The surface that the binder covers on this target is mostly β-sheet: a run of strand residues, largely greasy, with a few charged side chains around it and a loop carrying an exposed tyrosine at one side. The target is the small ribosomal subunit protein bS6 from Katanobacteria, and the binder is an 82-residue minibinder. Structures and outcomes alike are computed: every effect on binding described here comes from scoring a modelled interface, not from an experiment.

Target sequence: MNYELTVMLSPDVTPEKSKKSVGEIQEAVQKLGGRTANIESLGMKTLAYPIQGSGQASFGRFQLELDPAKVGDLRRQVERQEGVMRVLIIKGGETKSVDSRQ
Starting binder sequence: GAIVTLRYRGPTRIVRKFAMAQMMNPGPQRILELDVTLLGGGRAVLEVIFETDDADAVVRQIRRIARDVGIDPSDVEIEVEQ

Computed backbone of the complex, before any changes:
């Protein structure tokens, strides 16, 4: 089944740590029997209100194929990674999620 | 703490906008779940679960964000569990 995963990262995460987090997410997907179809950096965005003194966050977006029974495991693994603040999961999207319209 | 559950059903474009606004709008509450389910036909459901020590503040924030993205707050289902 197709999923879109959006990850919000603390601005304190260095580019090196960001690359590591992306790789760990890809590894987690693969170990759960899934496939990463696309990875997109959405860049640094200004938050509407600061999260505990930070007015910015970095965002990454992953297009995934994964067994629905494994999505909970993936969420938990991603949320435990250093610097991950929030996780959004969209179920049933296209593998190419340009506008997320259906 | 209290558990606050937000549910909203609507057009996919609006649901995605609301989900992203919830994601980008921080506060002292912790988000336990932030999910969108696409229903087909251009419709979707947002579910957000918050853990908080101040449920009234979270409810007010949900309603403010709803208005900001063009949603009538009365169309948003909000449940509070203590």
């Amino acid at each position: 089944m197709n999923y879109e995963l959006t990850v919000m990262l603390s601005p304190d995460v260095t580019p090196e740590k960001s690359k590591k987090s992306v790789g760990e997410i890809q590894e987690a997907v693969q170990k759960l029997g899934g496939r990463t179809a696309n990875i997109e950096s959405l860049g640094m965005k200004t938050l509407a209100y600061p999260i505990q003194g930070s007015g910015q966050a970095s965002f990454g977006r992953f297009q995934l194929e994964l067994d629905p029974a494994k999505v909970g495991d993936l969420r938990r693994q991603v949320e435990r990674q250093e610097g991950v603040m929030r996780v959004l999961i969209i179920k049933g999207g296209e593998t190419k999620s340009v506008d997320s319209r259906q | 703490g209290a558990i606050v559950t937000l549910r909203y059903r609507g057009p996919t474009r609006i649901v995605r906008k609301f989900a992203m606004a919830q994601m980008m709008n921080p506060g002292p509450q912790r988000i336990l779940e932030l999910d969108v389910t696409l229903l087909g036909g251009g419709r979707a459901v947002l579910e957000v679960i918050f853990e908080t020590d101040d449920a009234d503040a979270v409810v007010r924030q949900i309603r403010r964000i709803a208005r900001d993205v063009g949603i009538d707050p009365s169309d948003v289902e909000i449940e509070v569990e203590q």

In the starting model, two parts of the binder do most of the work. Its first helix lays Ala19, Met20, Met23 and Met24 over target residues that include Phe59 and Leu88, while Arg16 forms a salt bridge with the target's Glu4. Its second strand pairs backbone to backbone with the target's Ile89 and Lys91, through Leu34, Val36 and Leu38. The loop after the helix, with Asn25 and Pro26, sits by the target's Tyr49. This design is the first parent.

Step 1 makes the swaps Met23Gln/Gly42Ser. The pair is predicted to be strongly deleterious, and the parent stays. In the parent, helix residue Met23 touches the target's Thr6, Val7, Met8, Phe59, Arg86, Val87 and Leu88, whereas Gly42, in a loop, has no steady target contact. The variant yields no pose reliable enough to read new contacts from. A likely reason is that polar glutamine poorly replaces methionine among so many hydrophobic neighbors.

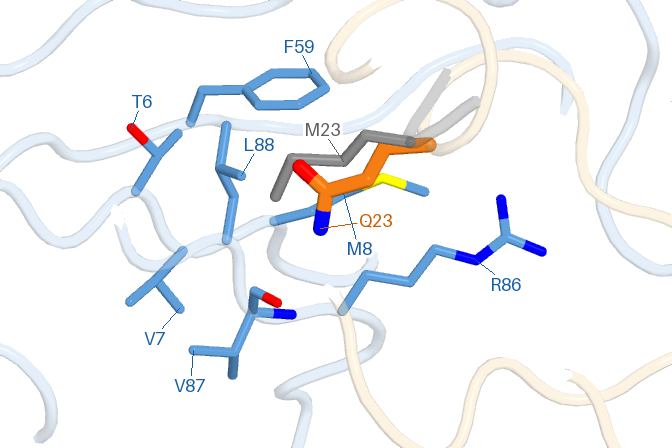
Met23Gln laid onto the parent's pose, with the old side chain gray, the new one orange and the target's residues, including Met8, Phe59 and Leu88, blue. Dashes in these pictures mark polar contacts in a single prediction; the text goes by what most predictions agree on, which may be fewer bonds.

Step 2 tests Arg16His/Pro26Lys on the same parent. Predicted affinity is lower, so neither swap is kept. Arg16 loses its salt bridge with the target's Glu4, and His16 only grazes Ile90. In the loop, Pro26 leaves Tyr49 and Ile51, and Lys26 rests against Met85 instead. The whole pose shifts, and Ala19 loses Leu88. The missing charge pair with Glu4 probably contributes, though the two swaps cannot be separated.

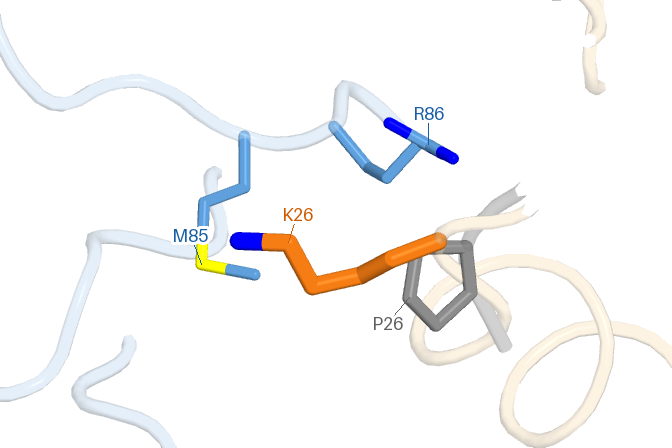
Pro26Lys in the new pose with the old binder laid onto it, beside the target's Met85 and Arg86.

Step 3 combines Arg16Tyr/Leu38Met. It is expected to hurt, and the parent is unchanged. Tyr16 still lies against the target's Ile90 and gains a hydrogen bond to Arg61, but the salt bridge with Glu4 is gone. On the strand, Met38 keeps everything Leu38 had: Ile90, Gly92 and the backbone pairing with Lys91. The loss therefore seems to fit better with position 16, where uncharged tyrosine cannot pair with Glu4, but the step does not prove it.

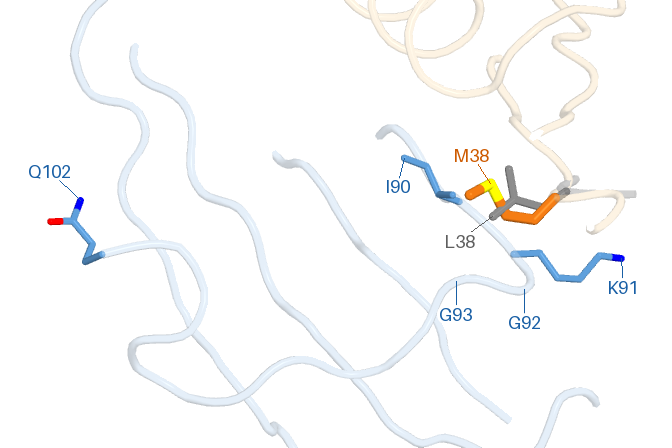
Leu38Met on the second strand, with the target's Ile90, Lys91, Gly92, Gly93 and Gln102.

Step 4 brings in Met23Val/Leu34Tyr. Predicted affinity is much lower, and both swaps are dropped. Of Met23's many contacts, Val23 holds only Leu88. Tyr34 touches the target's Arg75 and Leu88, and its side chain hydrogen-bonds to the backbone of Ile89, in place of Leu34's backbone-to-backbone bond there. The pose moves, bringing Met24 to Thr6 and Met8. Valine is probably too short to span what methionine covers, while the share owed to Tyr34 stays open.

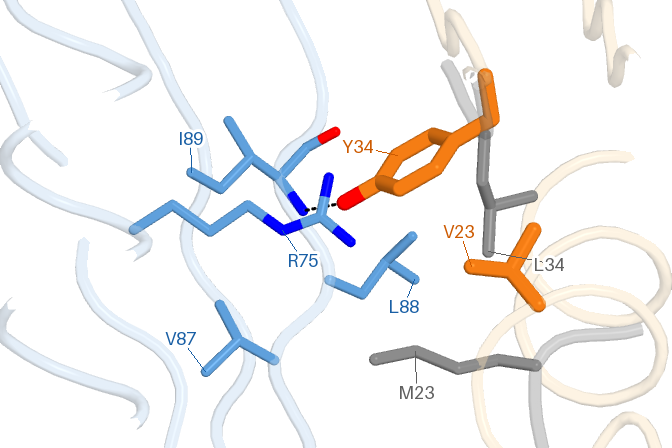
Met23Val and Leu34Tyr in the new pose with the old binder laid onto it, near the target's Arg75, Val87, Leu88 and Ile89.

Step 5 introduces Pro26Met/Leu39Lys. The pair is predicted to be beneficial, and the design carrying both becomes the parent. Pro26 had rested on the target's Tyr49 and Ile51; Met26 gives that up and makes a hydrogen bond to Arg86 through its backbone. Gly27's backbone now bonds to Arg86 as well, while Asn25 moves from Tyr49 to Ala48. Position 39, on the strand, has no steady target contact before or after. Contacts are both won and lost, so they do not settle which swap helps.

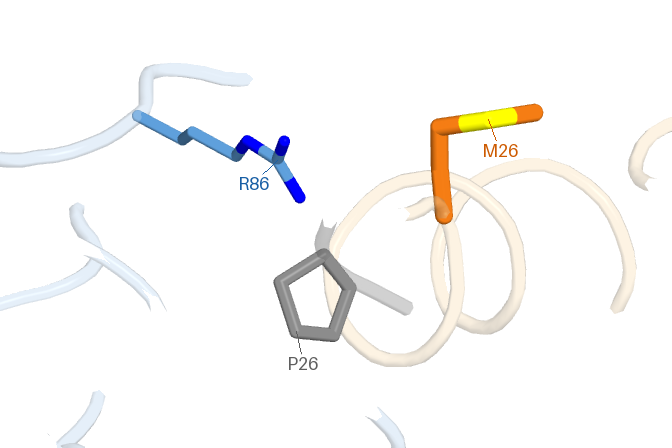
Pro26Met in the new pose with the old binder laid onto it, beside the target's Arg86.

Step 6 places two tyrosines, Gln22Tyr/Val36Tyr. Together they are predicted to be highly deleterious, and the parent holds. Gln22, on the helix, merely grazes the target's Arg86. Val36 is more deeply involved, pairing through its backbone with Ile89 and Lys91 and lying against Ile90. No trustworthy pose emerges for the variant. Tyrosine's bulk in the middle of the paired strand may be the problem, although Gln22Tyr could share the blame.

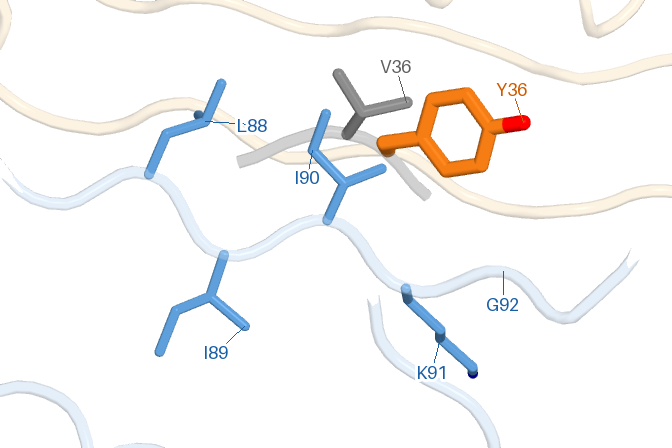
Val36Tyr on the second strand, with the target's Leu88, Ile89, Ile90, Lys91 and Gly92.

Step 7 changes the same strand with Leu34Val/Val36Phe. Predicted affinity is far lower, and the parent remains. Leu34 covers the target's Leu88 and pairs with Ile89; Val36 covers Ile90 and pairs with Ile89 and Lys91. Once more the model gives no dependable placement. One side chain shrinks and the other grows, so a poorer fit against the sheet is a reasonable inference, without saying which swap costs more.

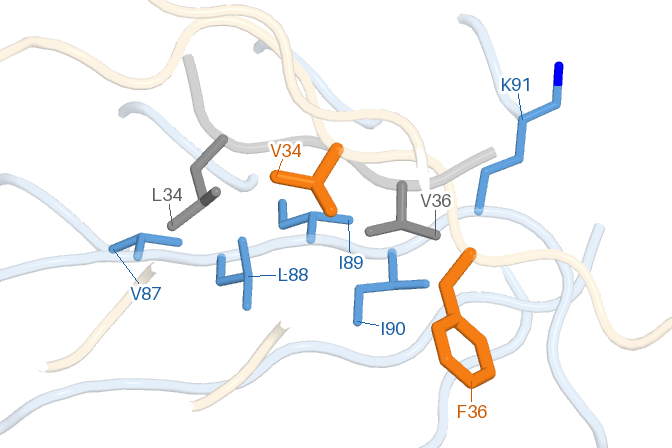
Val36Phe and Leu34Val, with the target's Val87, Leu88, Ile89, Ile90 and Lys91.

Step 8 pairs Gln22Leu/Met26Gln. The outcome is expected to be worse, and Met26 stays in the parent. Leu22 grazes the target's Arg86 just as Gln22 does. Gln26, by contrast, trades its backbone bond to Arg86 for contact with Leu47, and the backbone bonds from Gly27 and Gln29 to Arg86 disappear too. Losing this group of loop bonds plausibly explains the drop.

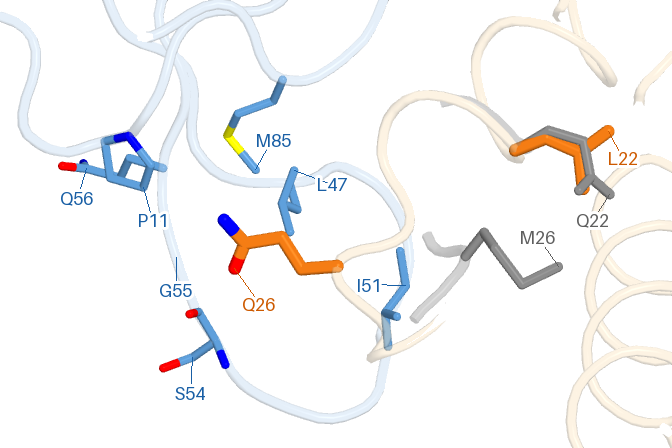
Met26Gln and Gln22Leu in the new pose with the old binder laid onto it, near target residues including Leu47, Ile51 and Met85.

Step 9 puts two arginines on the helix, Ala19Arg/Met24Arg. Predicted affinity falls sharply, and the parent is kept. Ala19 is a small residue against the target's Leu88, and Met24 lies on Lys45 and Phe59. The variant has no reliable pose. Large, positively charged side chains suit neither greasy Leu88 nor a neighborhood that already holds Lys45, which is the likeliest reading.

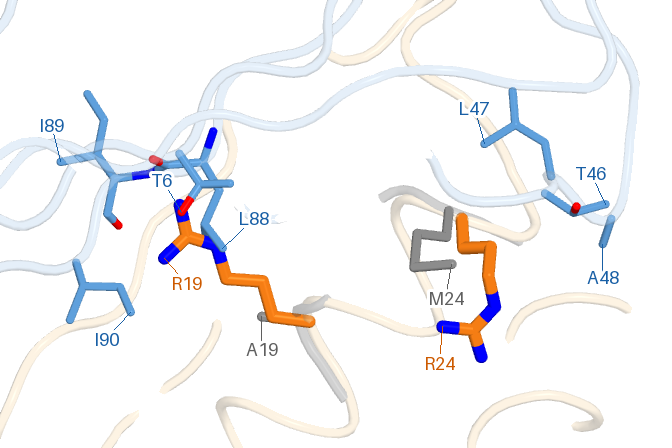
Met24Arg and Ala19Arg laid onto the parent's pose, near target residues including Thr46, Leu47, Leu88 and Ile90.

Step 10 tries Ala19Glu/Asn25Leu. This, too, is predicted to be strongly deleterious, and the parent does not change. Ala19 again gives up its place on the target's Leu88, this time to a negative charge, and Asn25 gives up its place by Ala48. The modelled pose cannot be trusted. A charged glutamate facing Leu88 is a plausible cause, but the effect of Leu25 cannot be told apart.

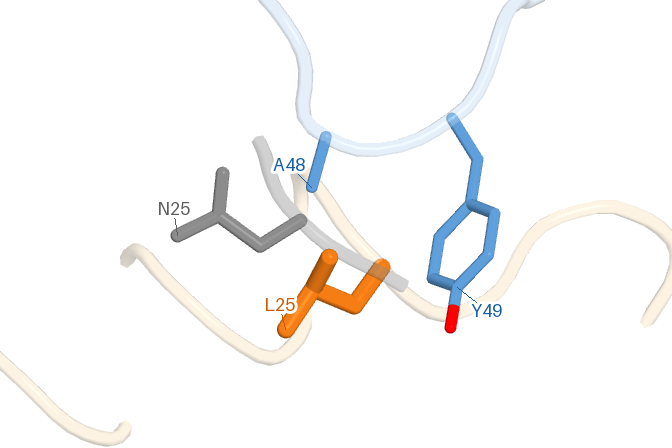
Asn25Leu in the loop, with the target's Ala48 and Tyr49.

Step 11 makes the swaps Thr12Asp/Gln29Val. The pair is expected to help, and both are carried forward in a new parent. Position 12, on the helix, has no steady target contact with either residue. Val29 keeps the loop's backbone hydrogen bond to the target's Arg86, which does not depend on the side chain. Arg16 also no longer sits close to the like-charged Arg61 of the target; that relief may help, but the contacts explain little else.

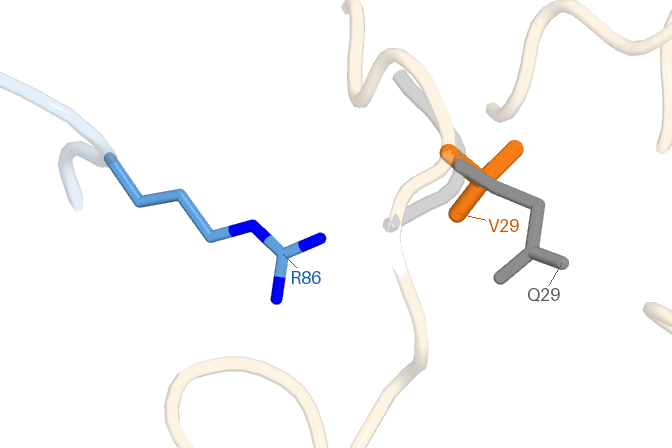
Gln29Val in the loop, beside the target's Arg86.

Step 12 adds Gly1Ser/Asn25Asp. Predicted affinity is higher, and this design takes over as the parent. Residue 1 touches nothing steadily on the target. Asp25 remains against Ala48, as Asn25 was, and its side chain gains a hydrogen bond to that residue's backbone. Elsewhere Gln61 comes to rest on Tyr49, while Met26 loses its backbone bond to Arg86. The new bond at Ala48 is the clearest candidate for the gain.

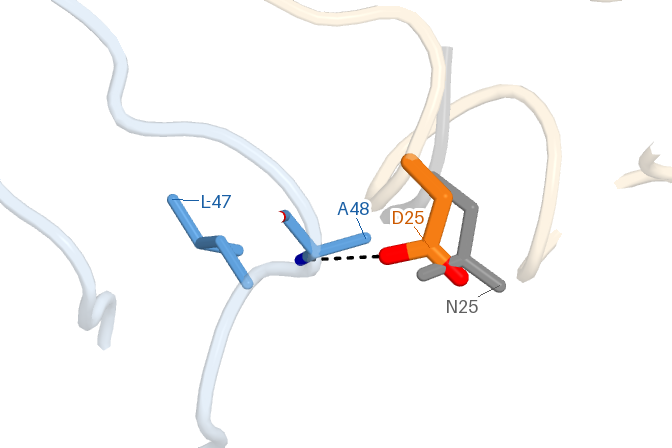
Asn25Asp in the loop, with the target's Leu47 and Ala48.

Step 13 turns to the helix with Gln22Lys/Met23Phe. The prediction is a large loss, and the parent stands. Met23 still has its broad set of contacts, from the target's Thr6 to Leu88, plus a backbone bond to Arg86. With the two swaps, no believable pose is found. Phenylalanine is hydrophobic too, so its rigid ring, less adaptable than methionine's chain, is a possible reason; Lys22, near Arg86, may also contribute.

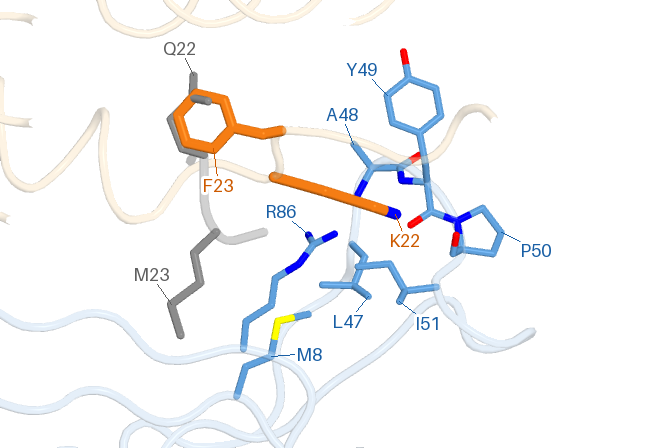
Met23Phe and Gln22Lys laid onto the parent's pose, near target residues including Met8, Tyr49, Ile51 and Arg86.

Step 14 consists of Gln22Leu/Arg63Lys. It is predicted to be neutral, and the parent is retained. Leu22 grazes the target's Arg86 exactly as Gln22 did, and position 63, on the second helix, has no steady target contact with arginine or lysine. With the interface essentially untouched, little change is what one would expect.

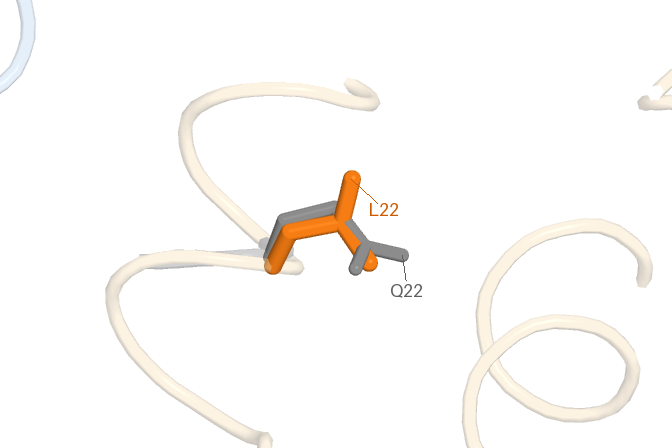
Gln22Leu on the first helix, with no target residue close enough to be drawn.

Step 15 swaps two strand residues, Ile31Gln/Leu34Phe. Predicted affinity is much lower, and neither is adopted. Yet Gln31 still lies on the target's Arg86, and Phe34 keeps both Leu88 and the backbone pairing with Ile89, even adding a backbone bond to Arg75. The contacts do not account for so large a drop.

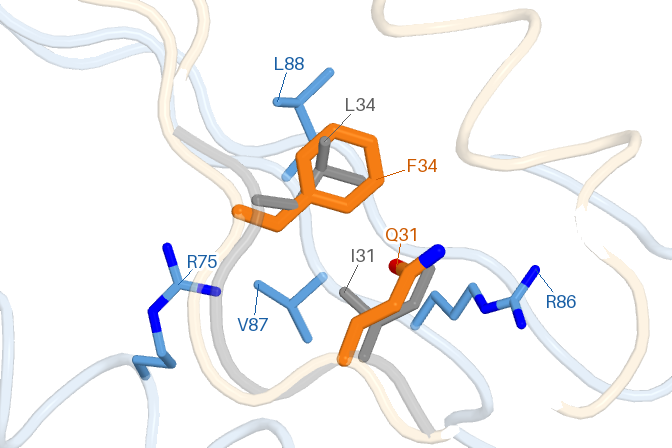
Leu34Phe and Ile31Gln, with the target's Arg75, Arg86, Val87 and Leu88.

Step 16 applies Met26Leu/Leu34Val. The pair is predicted to be severely deleterious, and the parent persists. Leu26 only skims the target's Tyr49 and Arg86, and Val34 preserves Leu34's contacts with Leu88 and Ile89. The visible damage lies elsewhere: Met23 comes away from Thr6, Val7 and Met8. That loss fits the result, but which swap causes it is unclear.

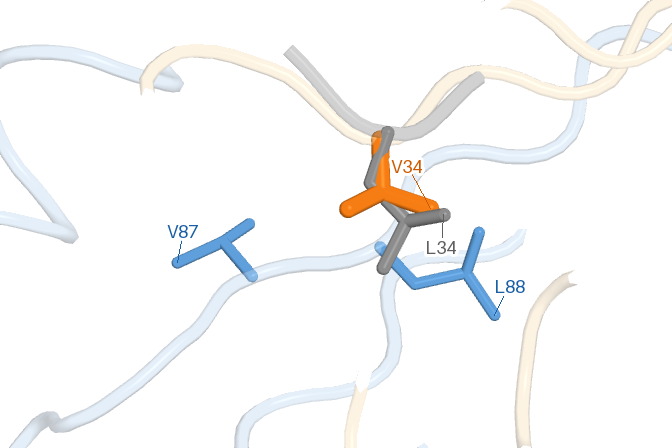
Leu34Val on the second strand, with the target's Val87 and Leu88.

Step 17 joins Asp35Gly/Leu38Arg. The net effect is predicted to be neutral, and the parent is left as it is. Gly35 gives up Asp35's salt bridge with the target's Arg75. Arg38 keeps Leu38's contacts with Ile90, Gly92 and Lys91 and reaches Gly93 as well. Gln61 leaves Tyr49, and Arg16 again comes near Arg61. A loss at 35 may be offset by a gain at 38, but only the sum is known.

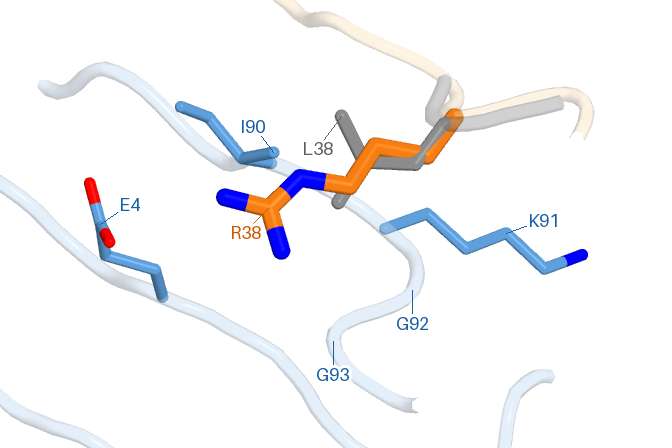
Leu38Arg on the second strand, near the target's Glu4, Ile90, Lys91, Gly92 and Gly93.

The best design overall is therefore the parent set in step 12. It carries Gly1Ser, Thr12Asp, Asn25Asp, Pro26Met, Gln29Val and Leu39Lys, and its predicted affinity is far higher than that of the starting design.

Final binder sequence: SAIVTLRYRGPDRIVRKFAMAQMMDMGPVRILELDVTLKGGGRAVLEVIFETDDADAVVRQIRRIARDVGIDPSDVEIEVEQ

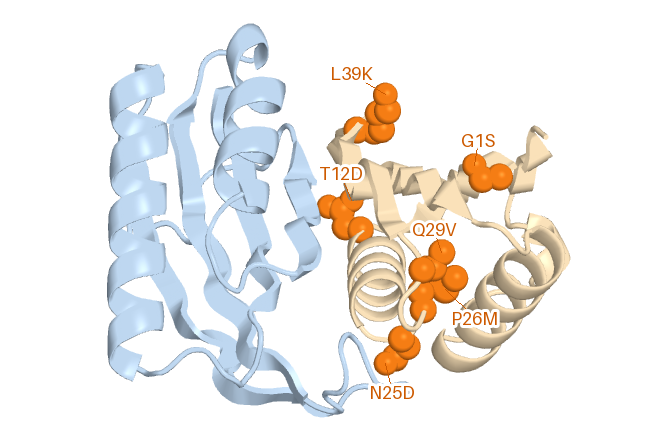
The whole final complex, with the target pale blue, the binder pale orange and the side chains that differ from the start shown as orange spheres.

What this target wants, as far as the predictions go, is a greasy helix face beside a well-paired strand. Met23 is the center of the helix face: glutamine, valine and phenylalanine all come with large predicted losses, so a long, flexible, hydrophobic side chain is favored, though each was tried alongside another swap. Ala19 is best left small and uncharged against Leu88, and Met24 hydrophobic near Lys45 and Phe59, with the same caution. Arg16 is worth keeping for its pairing with Glu4, since both replacements belong to weaker designs.

On the strand, the predictions favor leucine at 34 and valine at 36. Every pair that alters either one does much worse, even when the contacts of residue 34 survive. Position 38 looks more tolerant, accepting methionine or arginine without losing its contacts. In the loop, aspartate at 25 suits the backbone of Ala48, and methionine at 26 appears in better designs than lysine, glutamine or leucine, though always with a partner swap. Backbone bonds from the loop to Arg86 seem worth protecting, while Gln22 can become leucine at little predicted cost. The things to avoid are charge against Leu88, polar or poorly fitting replacements for Met23, and changes of size in the middle of the paired strand.